Engineer: The target is the DUF6673 domain-containing protein from Thomasclavelia ramosa.

Target sequence: MSLEELKKLYDIDFEDIDFLERYYNAYTKFNNRIKSIKKDGNVIEKLKKTCEYYRKFFDEIFGNGASNKLFGNKNNIRLLEETLMTLIQENERTNERMASRRMKVQPKNRAQRRNQK

Starting binder: DDLDDYDFHPEDEERIGKNHFYSYRVRKKDGGAITLVDAMRVARRLRDELGLEVFILPDEKNDDDWDLLIVE

Folding the sequences together gives this model.
Amino acid sequence: MSLEELKKLYDIDFEDIDFLERYYNAYTKFNNRIKSIKKDGNVIEKLKKTCEYYRKFFDEIFGNGASNKLFGNKNNIRLLEETLMTLIQENERTNERMASRRMKVQPKNRAQRRNQK
Amino acid sequence: DDLDDYDFHPEDEERIGKNHFYSYRVRKKDGGAITLVDAMRVARRLRDELGLEVFILPDEKNDDDWDLLIVE
Repeated sequence: MSLEELKKLYDIDFEDIDFLERYYNAYTKFNNRIKSIKKDGNVIEKLKKTCEYYRKFFDEIFGNGASNKLFGNKNNIRLLEETLMTLIQENERTNERMASRRMKVQPKNRAQRRNQK
Repeated sequence: DDLDDYDFHPEDEERIGKNHFYSYRVRKKDGGAITLVDAMRVARRLRDELGLEVFILPDEKNDDDWDLLIVE
């Protein structure tokens, strides 16, 4: 799902501290849940758990029912992955913009800027 | 972004019904671990260019690694 499609449904602003807090809290829980998937289960069971954890991630950021509104009852794992990647990339773009702004307003630390590649 | 930038290390295989699942740990050729976003980009390339059915799972031994699961 594209960023434009998501923004039609939900407010997405990684410069909003409340949104950022929900995002990082949900992402931390998602990583912990994914890493906790039982290693002795079969691959279908693992994939079902993966889908469950993707859907919980979106519900934790956008509110209860968000994953059903976004994805319906289908566990299309490709759509879940693409939508998660869209959010991660938007956070990365926002961080890059904020870093660029800080470099423009910190002229007194010239040596530190030259050492950052 | 180029599939040639990555190494695919066989990890496991499993048969369920008619389908055969092959698991590969994916690493950069320079030896570095990949991010989830890297794994998603590689999976997209395999799906779009090679027509493979691909899924992403966490690596069972290394918390910082991602595996690609390929279905036949």

Analyst: All structures and outcomes here are computed predictions, with no experimental confirmation.

Engineer: If the starting binder acquires F55V+E60A, which way would binding move?

Analyst: Downward, most likely. Binder F55, on strand 3, rests against target L47 and I77, while loop residue E60 forms a salt bridge with target K46 and a backbone hydrogen bond to target K39. The candidate has no reliable placement, so neither truncation can be singled out. The starting design stays.

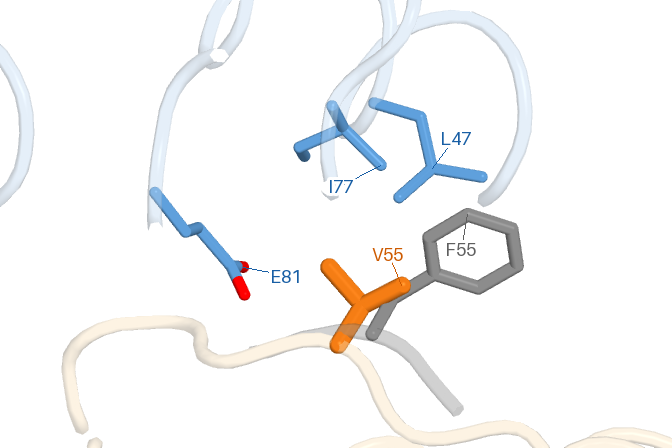
F55V near target L47, I77 and E81, with the old side chain gray, the new one orange and target residues blue. Throughout, dashed lines are the polar contacts of just the one model drawn; the text goes by what most predictions agree on, which may be fewer bonds.

Engineer: What happens to affinity with R47A+F55S+P58Y?

Analyst: Predicted affinity rises, making this the best design so far. On helix 1, binder R47 pairs with target E81 but sits against the like-charged target R78. Alanine gives up that salt bridge and plausibly relieves repulsion. On strand 3, S55 keeps the contact with target I77, and Y58 lies against target K35 where proline meets I34. The binder also shifts, its E11 pairing with target K39 and its L36 reaching target Y27, so no single mutation earns the credit.

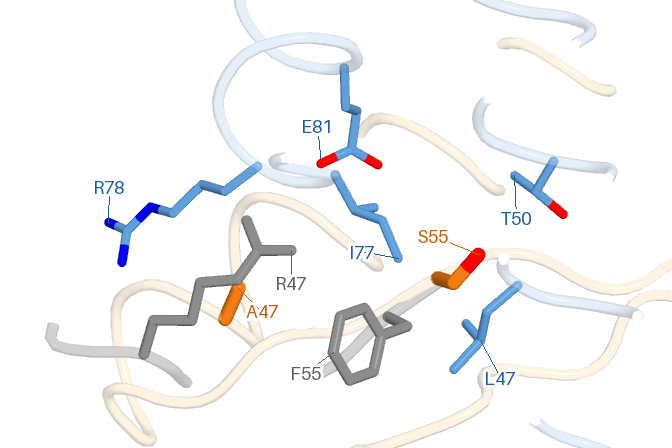
F55S and R47A beside target L47, T50, I77, R78 and E81.

Engineer: Verdict on E14V+R44E?

Analyst: Strongly detrimental in the prediction, so it is dropped. Binder E14, on strand 1, only grazes target V43, and helical R44 brushes target E81, M85 and Q89. No dependable complex emerges. A glutamate near target E81 could be repelled, though its effect is not isolated.

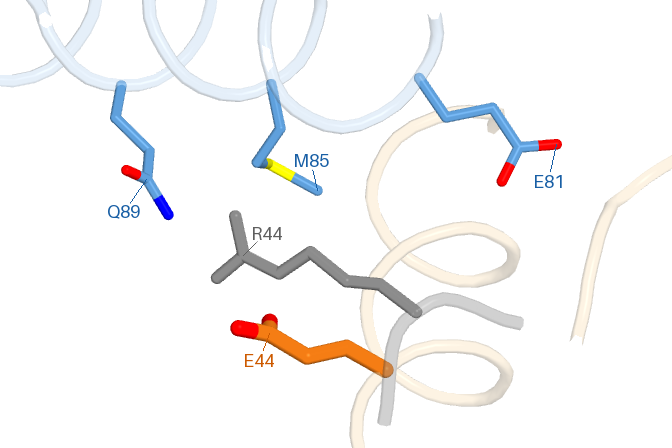
R44E near target E81, M85 and Q89.

Engineer: Predict the direction in which M40L+A47R shifts affinity.

Analyst: Downward; affinity likely drops, and the pair is not kept. In the binder helix, M40 nestles against target L84 and M85, and A47 lightly touches target R78. The candidate's position is uncertain, but restoring arginine may bring back the repulsion with that target arginine.

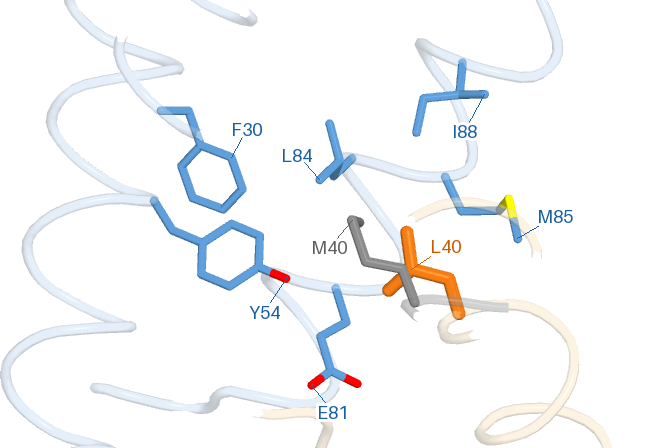
M40L among target F30, Y54, L84, M85 and I88.

Engineer: Should M40L+E53D bind worse than the best design so far?

Analyst: No, it should bind better, and both mutations carry forward. Binder L40 meets target Y54 and M85, where methionine meets L84 and M85. In a binder loop, the shorter D53 settles against target I77 and R78, which glutamate only skims. Leucine appears to suit this largely hydrophobic patch, and the contrast with the previous candidate shows how much the accompanying mutation matters.

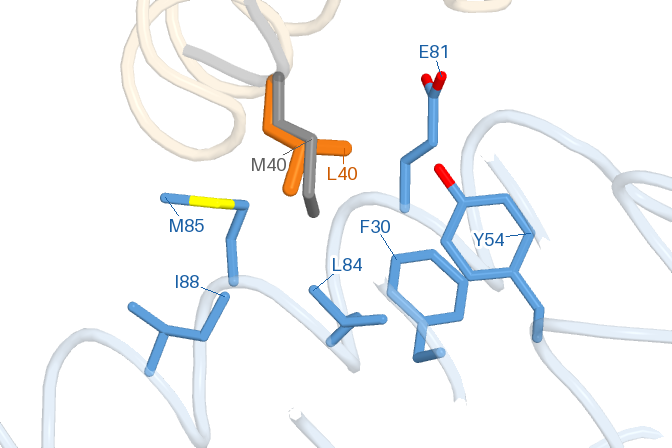
M40L with target Y54, E81, L84 and M85 nearby.

Engineer: Suppose that design acquires R41E+L69I+V71S. Where would binding go?

Analyst: Sharply downward, most likely, so the set is discarded. Binder R41, on the helix, forms a salt bridge with target E92; glutamate loses it and lies against target M85. On strand 4, L69 contacts target V43 and L47, whereas I69 only grazes V43, and S71 loses valine's faint touch on target L47. Both charge reversal and thinner hydrophobic packing could contribute.

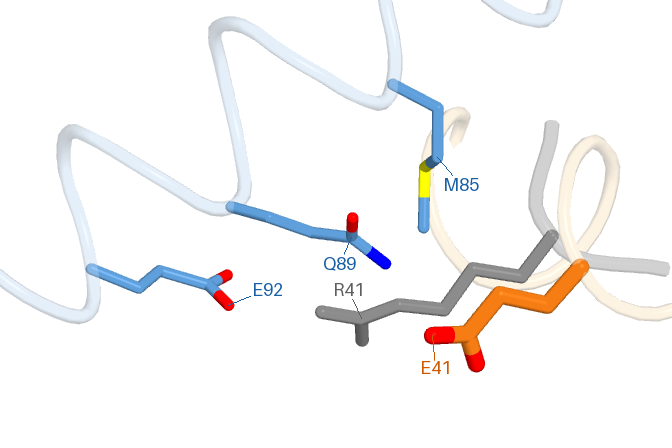
R41E near target M85, Q89 and E92.

Engineer: What happens to affinity when I16V+A47R is introduced?

Analyst: Modelled affinity falls, and the best design so far stands. On strand 1, V16 contacts target N42 and I44, where isoleucine brushes V43 and I44. Binder R47 gains salt bridges with target E81 and E82, yet presses against target R78, and binder E11 loses its bridge to target K39. The new salt bridges apparently do not cover the costs.

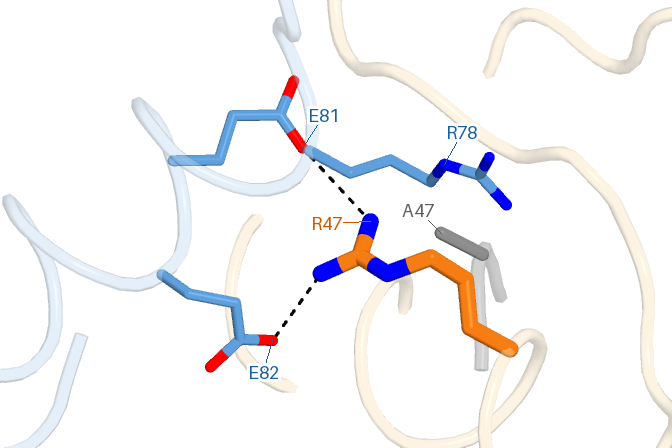
A47R beside target R78, E81 and E82.

Engineer: Your verdict on V37P+L50F?

Analyst: Predicted to be very detrimental, so neither is kept. Both sit in the binder helix. Position 37 touches target I88 before and after, and position 50 has no lasting target contact either way, so their own contacts explain little. Proline may disturb the helix, and the bridge from binder E11 to target K39 again disappears.

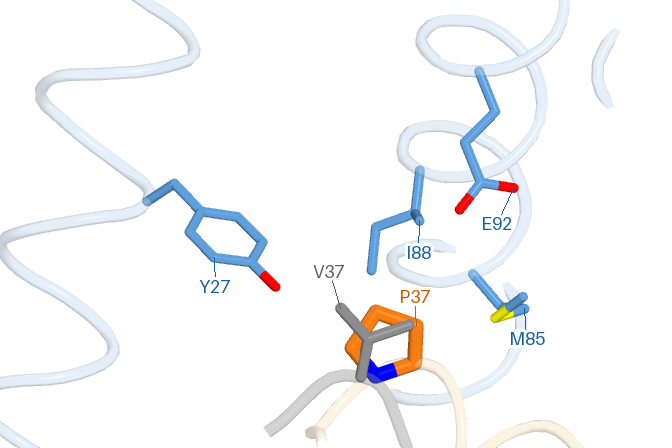
V37P near target Y27, M85, I88 and E92.

Engineer: Which way do you predict K28R+L40I+A47R shifts affinity?

Analyst: Downward; it likely drops a long way, and the candidate is set aside with no credible bound arrangement. Binder K28, on strand 2, has no stable target contact to lose. Beta-branched isoleucine may fit target Y54 and M85 less well than binder L40 does, and arginine at 47 would again approach target R78.

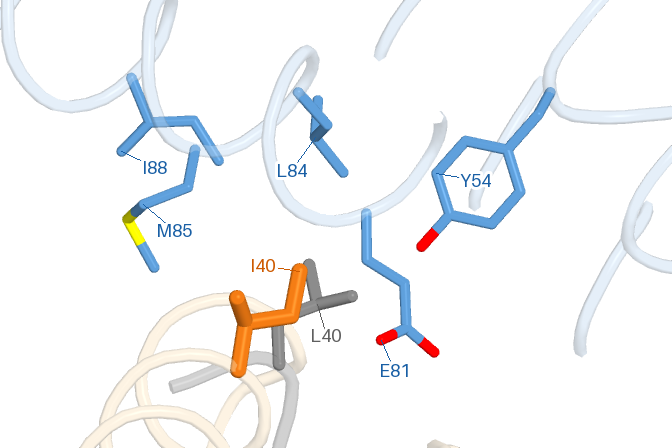
L40I among target Y54, E81, L84, M85 and I88.

Engineer: Should V37P+S55Y bind worse than the best design so far?

Analyst: Yes, it is expected to bind far worse and is not retained. Binder P37 adds target Y27 to its I88 contact, and Y55 lies against target L47, I77, R78 and E81, where serine makes only glancing contacts. However, binder F21 loses target I44 and L47, and binder L36 loses target N31. The bulky ring or the proline may gain local contact at the expense of the wider fit.

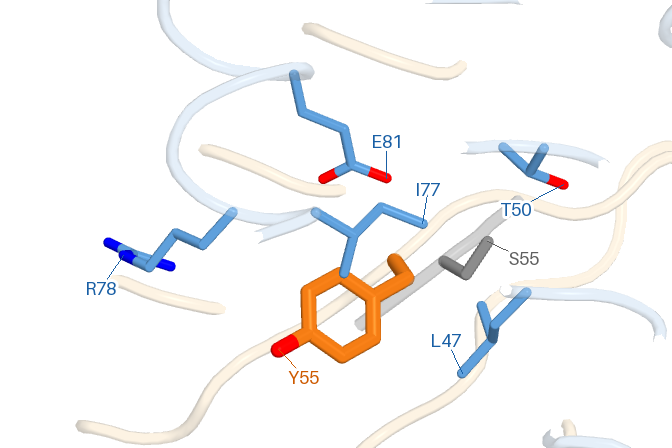
S55Y beside target L47, T50, I77, R78 and E81.

Engineer: If the best design so far acquires R44Y+L69I, which way would binding move?

Analyst: Upward, most likely, and both carry forward. Binder Y44 gives up arginine's salt bridge with target E82 but stays against that residue and adds target M85, a plausible partner for an aromatic ring. Binder I69 keeps leucine's contacts with target V43 and L47, so isoleucine seems acceptable here despite appearing in an earlier losing candidate. Binder E60 also gains a hydrogen bond to the backbone of target K39.

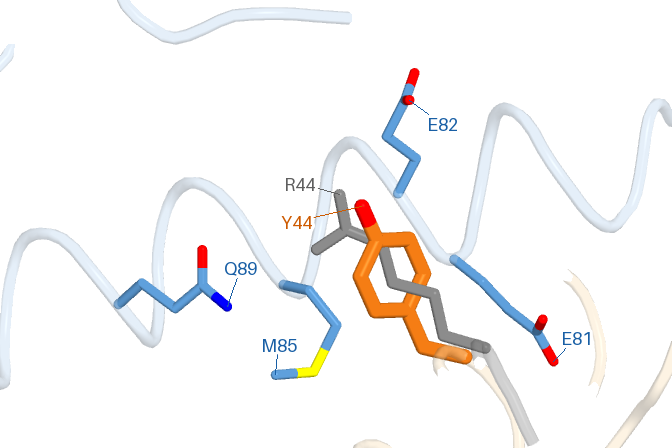
R44Y near target E81, E82, M85 and Q89.

Engineer: What does L52K+W66N do to affinity?

Analyst: Computed affinity falls steeply, so the pair is dropped. Binder L52, in a loop, skims target R78, and W66 on strand 4 covers target I34 and K35. The candidate cannot be placed reliably. Lysine may bring like charges together, while asparagine would remove a broad packing surface.

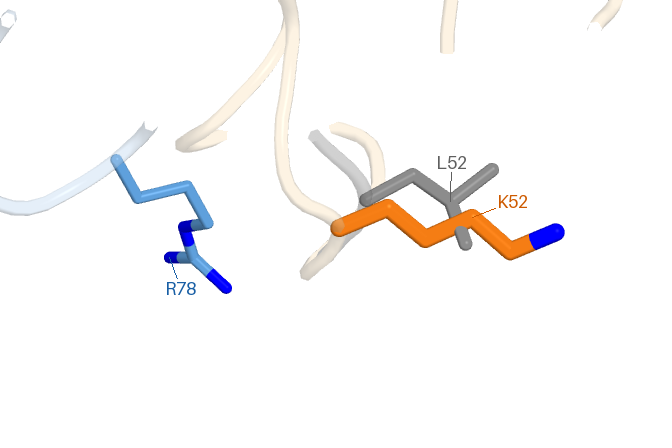
L52K near target R78, with the variant laid onto the earlier design's pose.

Engineer: Verdict on E14S+K61N?

Analyst: Detrimental, by prediction, and not kept. Binder position 14 just brushes target V43 with either side chain. Binder K61, in a loop, forms a salt bridge with target D40, whereas N61 has no persistent contact. Losing that charge pair is the likelier cause, although the mutations come together.

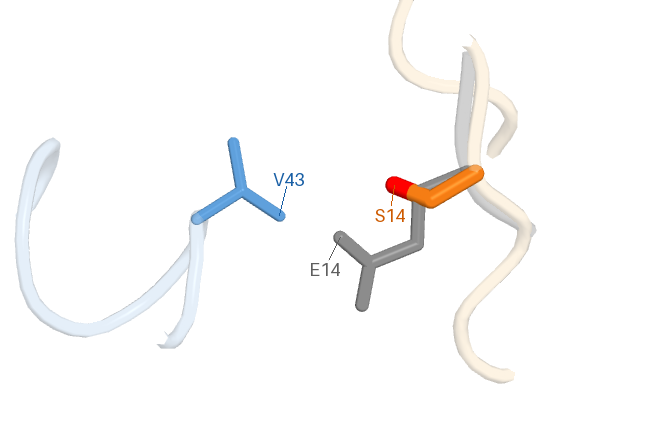
E14S beside target V43.

Engineer: Predict how A43L+V71A shifts affinity.

Analyst: Downward, likely by a large margin, so the design stays as it is. Binder A43, on the helix, scarcely reaches target E81, and V71 scarcely reaches target L47. With no trustworthy complex for the candidate, these light contacts leave the loss unexplained. Altered packing within the binder is one possibility.

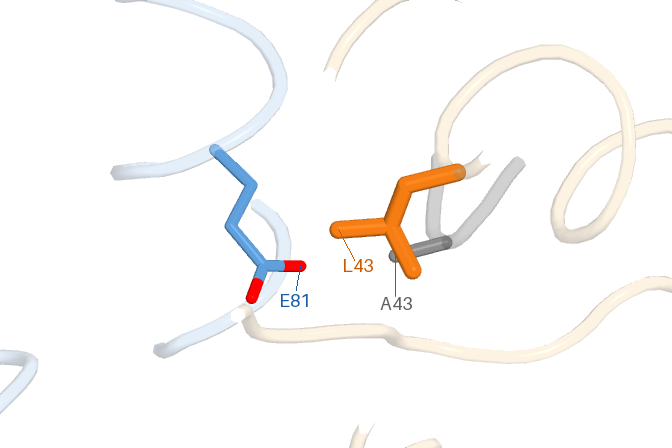
A43L beside target E81.

Engineer: Should E14I+V26S+Y58P bind worse than the best design so far?

Analyst: Yes, far worse in the prediction, and it is discarded. Binder E14 is marginal to target V43, V26 on strand 2 makes no regular target contact, and Y58 rests on target K35. No convincing binding mode remains. Losing the tyrosine ring may matter, or serine may weaken the binder's sheet.

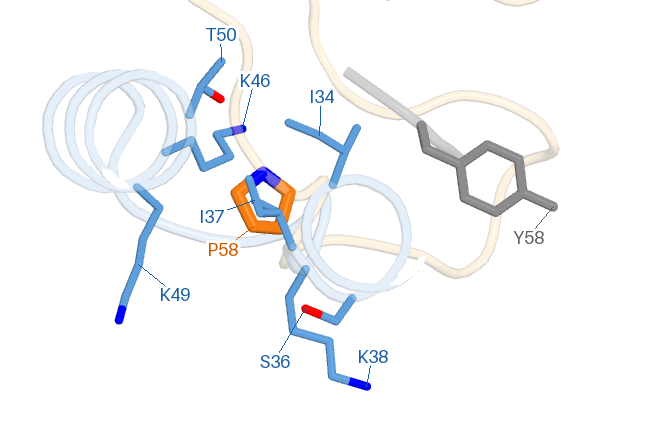
Y58P near target I34, I37, K38 and K46, with the variant laid onto the earlier design's pose.

Engineer: Were the binder to acquire E14Y+L36T, where would binding move?

Analyst: Far downward, most likely, so neither carries forward. Binder E14 has only its slight touch on target V43, but helical L36 fits against target Y27, F30 and N31. The candidate's placement is unresolved. Smaller, more polar threonine probably serves that aromatic patch poorly, though the tyrosine could also contribute.

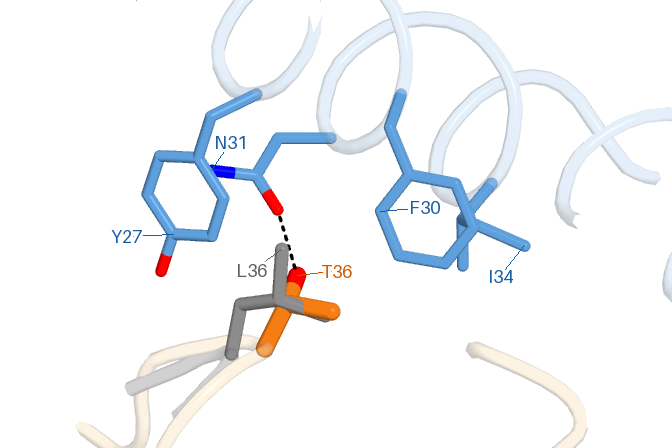
L36T among target Y27, F30, N31 and I34.

Engineer: What happens to affinity with I16V+F21L+Y58P?

Analyst: Predicted affinity falls greatly, and the set is dropped. Binder V16 keeps target I44. On strand 2, L21 contacts target V43 and I44, where phenylalanine contacts V43 and L47. P58 touches target I34 and I37 as well as tyrosine's partner K35, yet binder L40 loses target Y54, and binder L57 and D59 lose their packing against target K39. The two aromatic rings may help seat the binder as a whole.

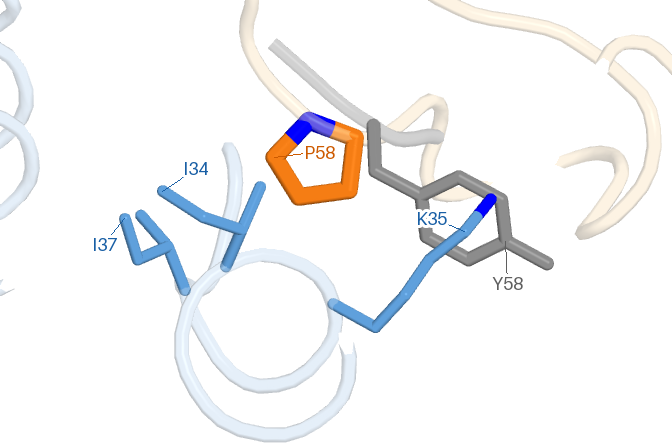
Y58P beside target I34, K35 and I37.

Engineer: Verdict on L40W+S55I?

Analyst: Expected to be highly detrimental, so it is not adopted. Binder L40 sits against target Y54 and L84, while S55 lightly meets target L47, T50, I77 and E81. The candidate has no well-defined bound position. Both replacements are larger, so crowding is plausible at either site.

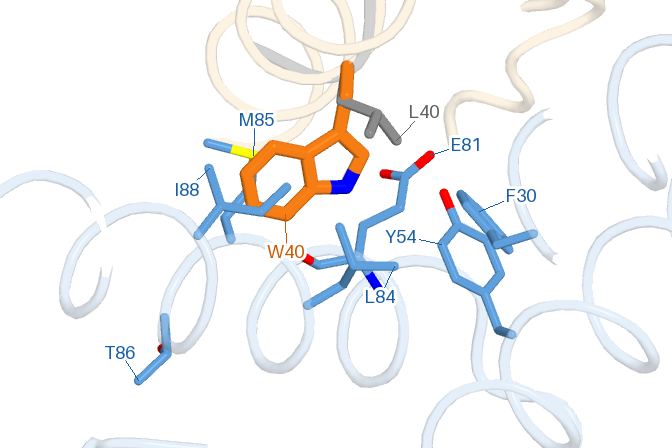
L40W among target F30, Y54, L84, M85 and I88, with the variant laid onto the earlier design's pose.

Engineer: Which design comes out best overall?

Analyst: The one carrying M40L+R44Y+R47A+E53D+F55S+P58Y+L69I. It is predicted to bind far better than the start, with a confidently modelled interface.

Its sequence: DDLDDYDFHPEDEERIGKNHFYSYRVRKKDGGAITLVDALRVAYRLADELGLDVSILYDEKNDDDWDLIIVE

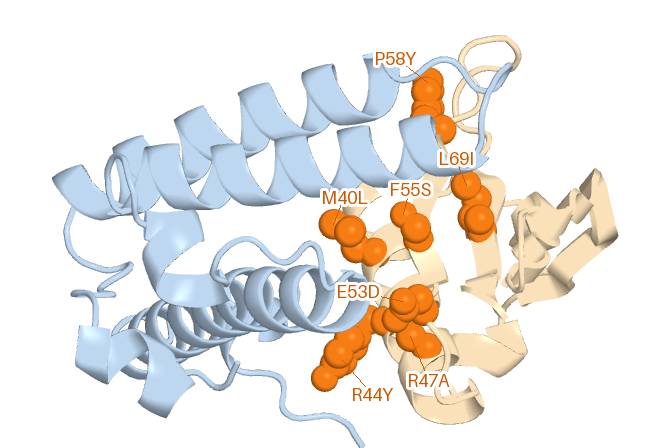
The whole final complex, with the target pale blue, the binder pale orange and side chains that differ from the start as orange spheres.

Engineer: What does this target want from a binder?

Analyst: The predictions favor a hydrophobic helix face, with leucine at binder 36 against target Y27 and F30, leucine at 40 against target Y54 and L84, and tyrosine at 44 against target E82 and M85. On the binder's sheet, they favor nonpolar I16, F21 and I69 over target V43, I44 and L47, and aromatic Y58 and W66 at the patch formed by target I34 and K35. Small side chains suit binder 47 and 55, with the short D53 beside target I77. Around this packing, charges should be complementary: binder R41 with target E92, binder K61 with target D40, and binder E11, D59 and D67 with target K39.

Because every candidate combines mutations, these preferences are inferences. On that basis, the predictions disfavor arginine at binder 47 beside target R78, glutamate at binder 41 or 44, proline at 37 or 58, isoleucine or tryptophan at 40, bulk at 55, and small polar replacements at 36 or 66.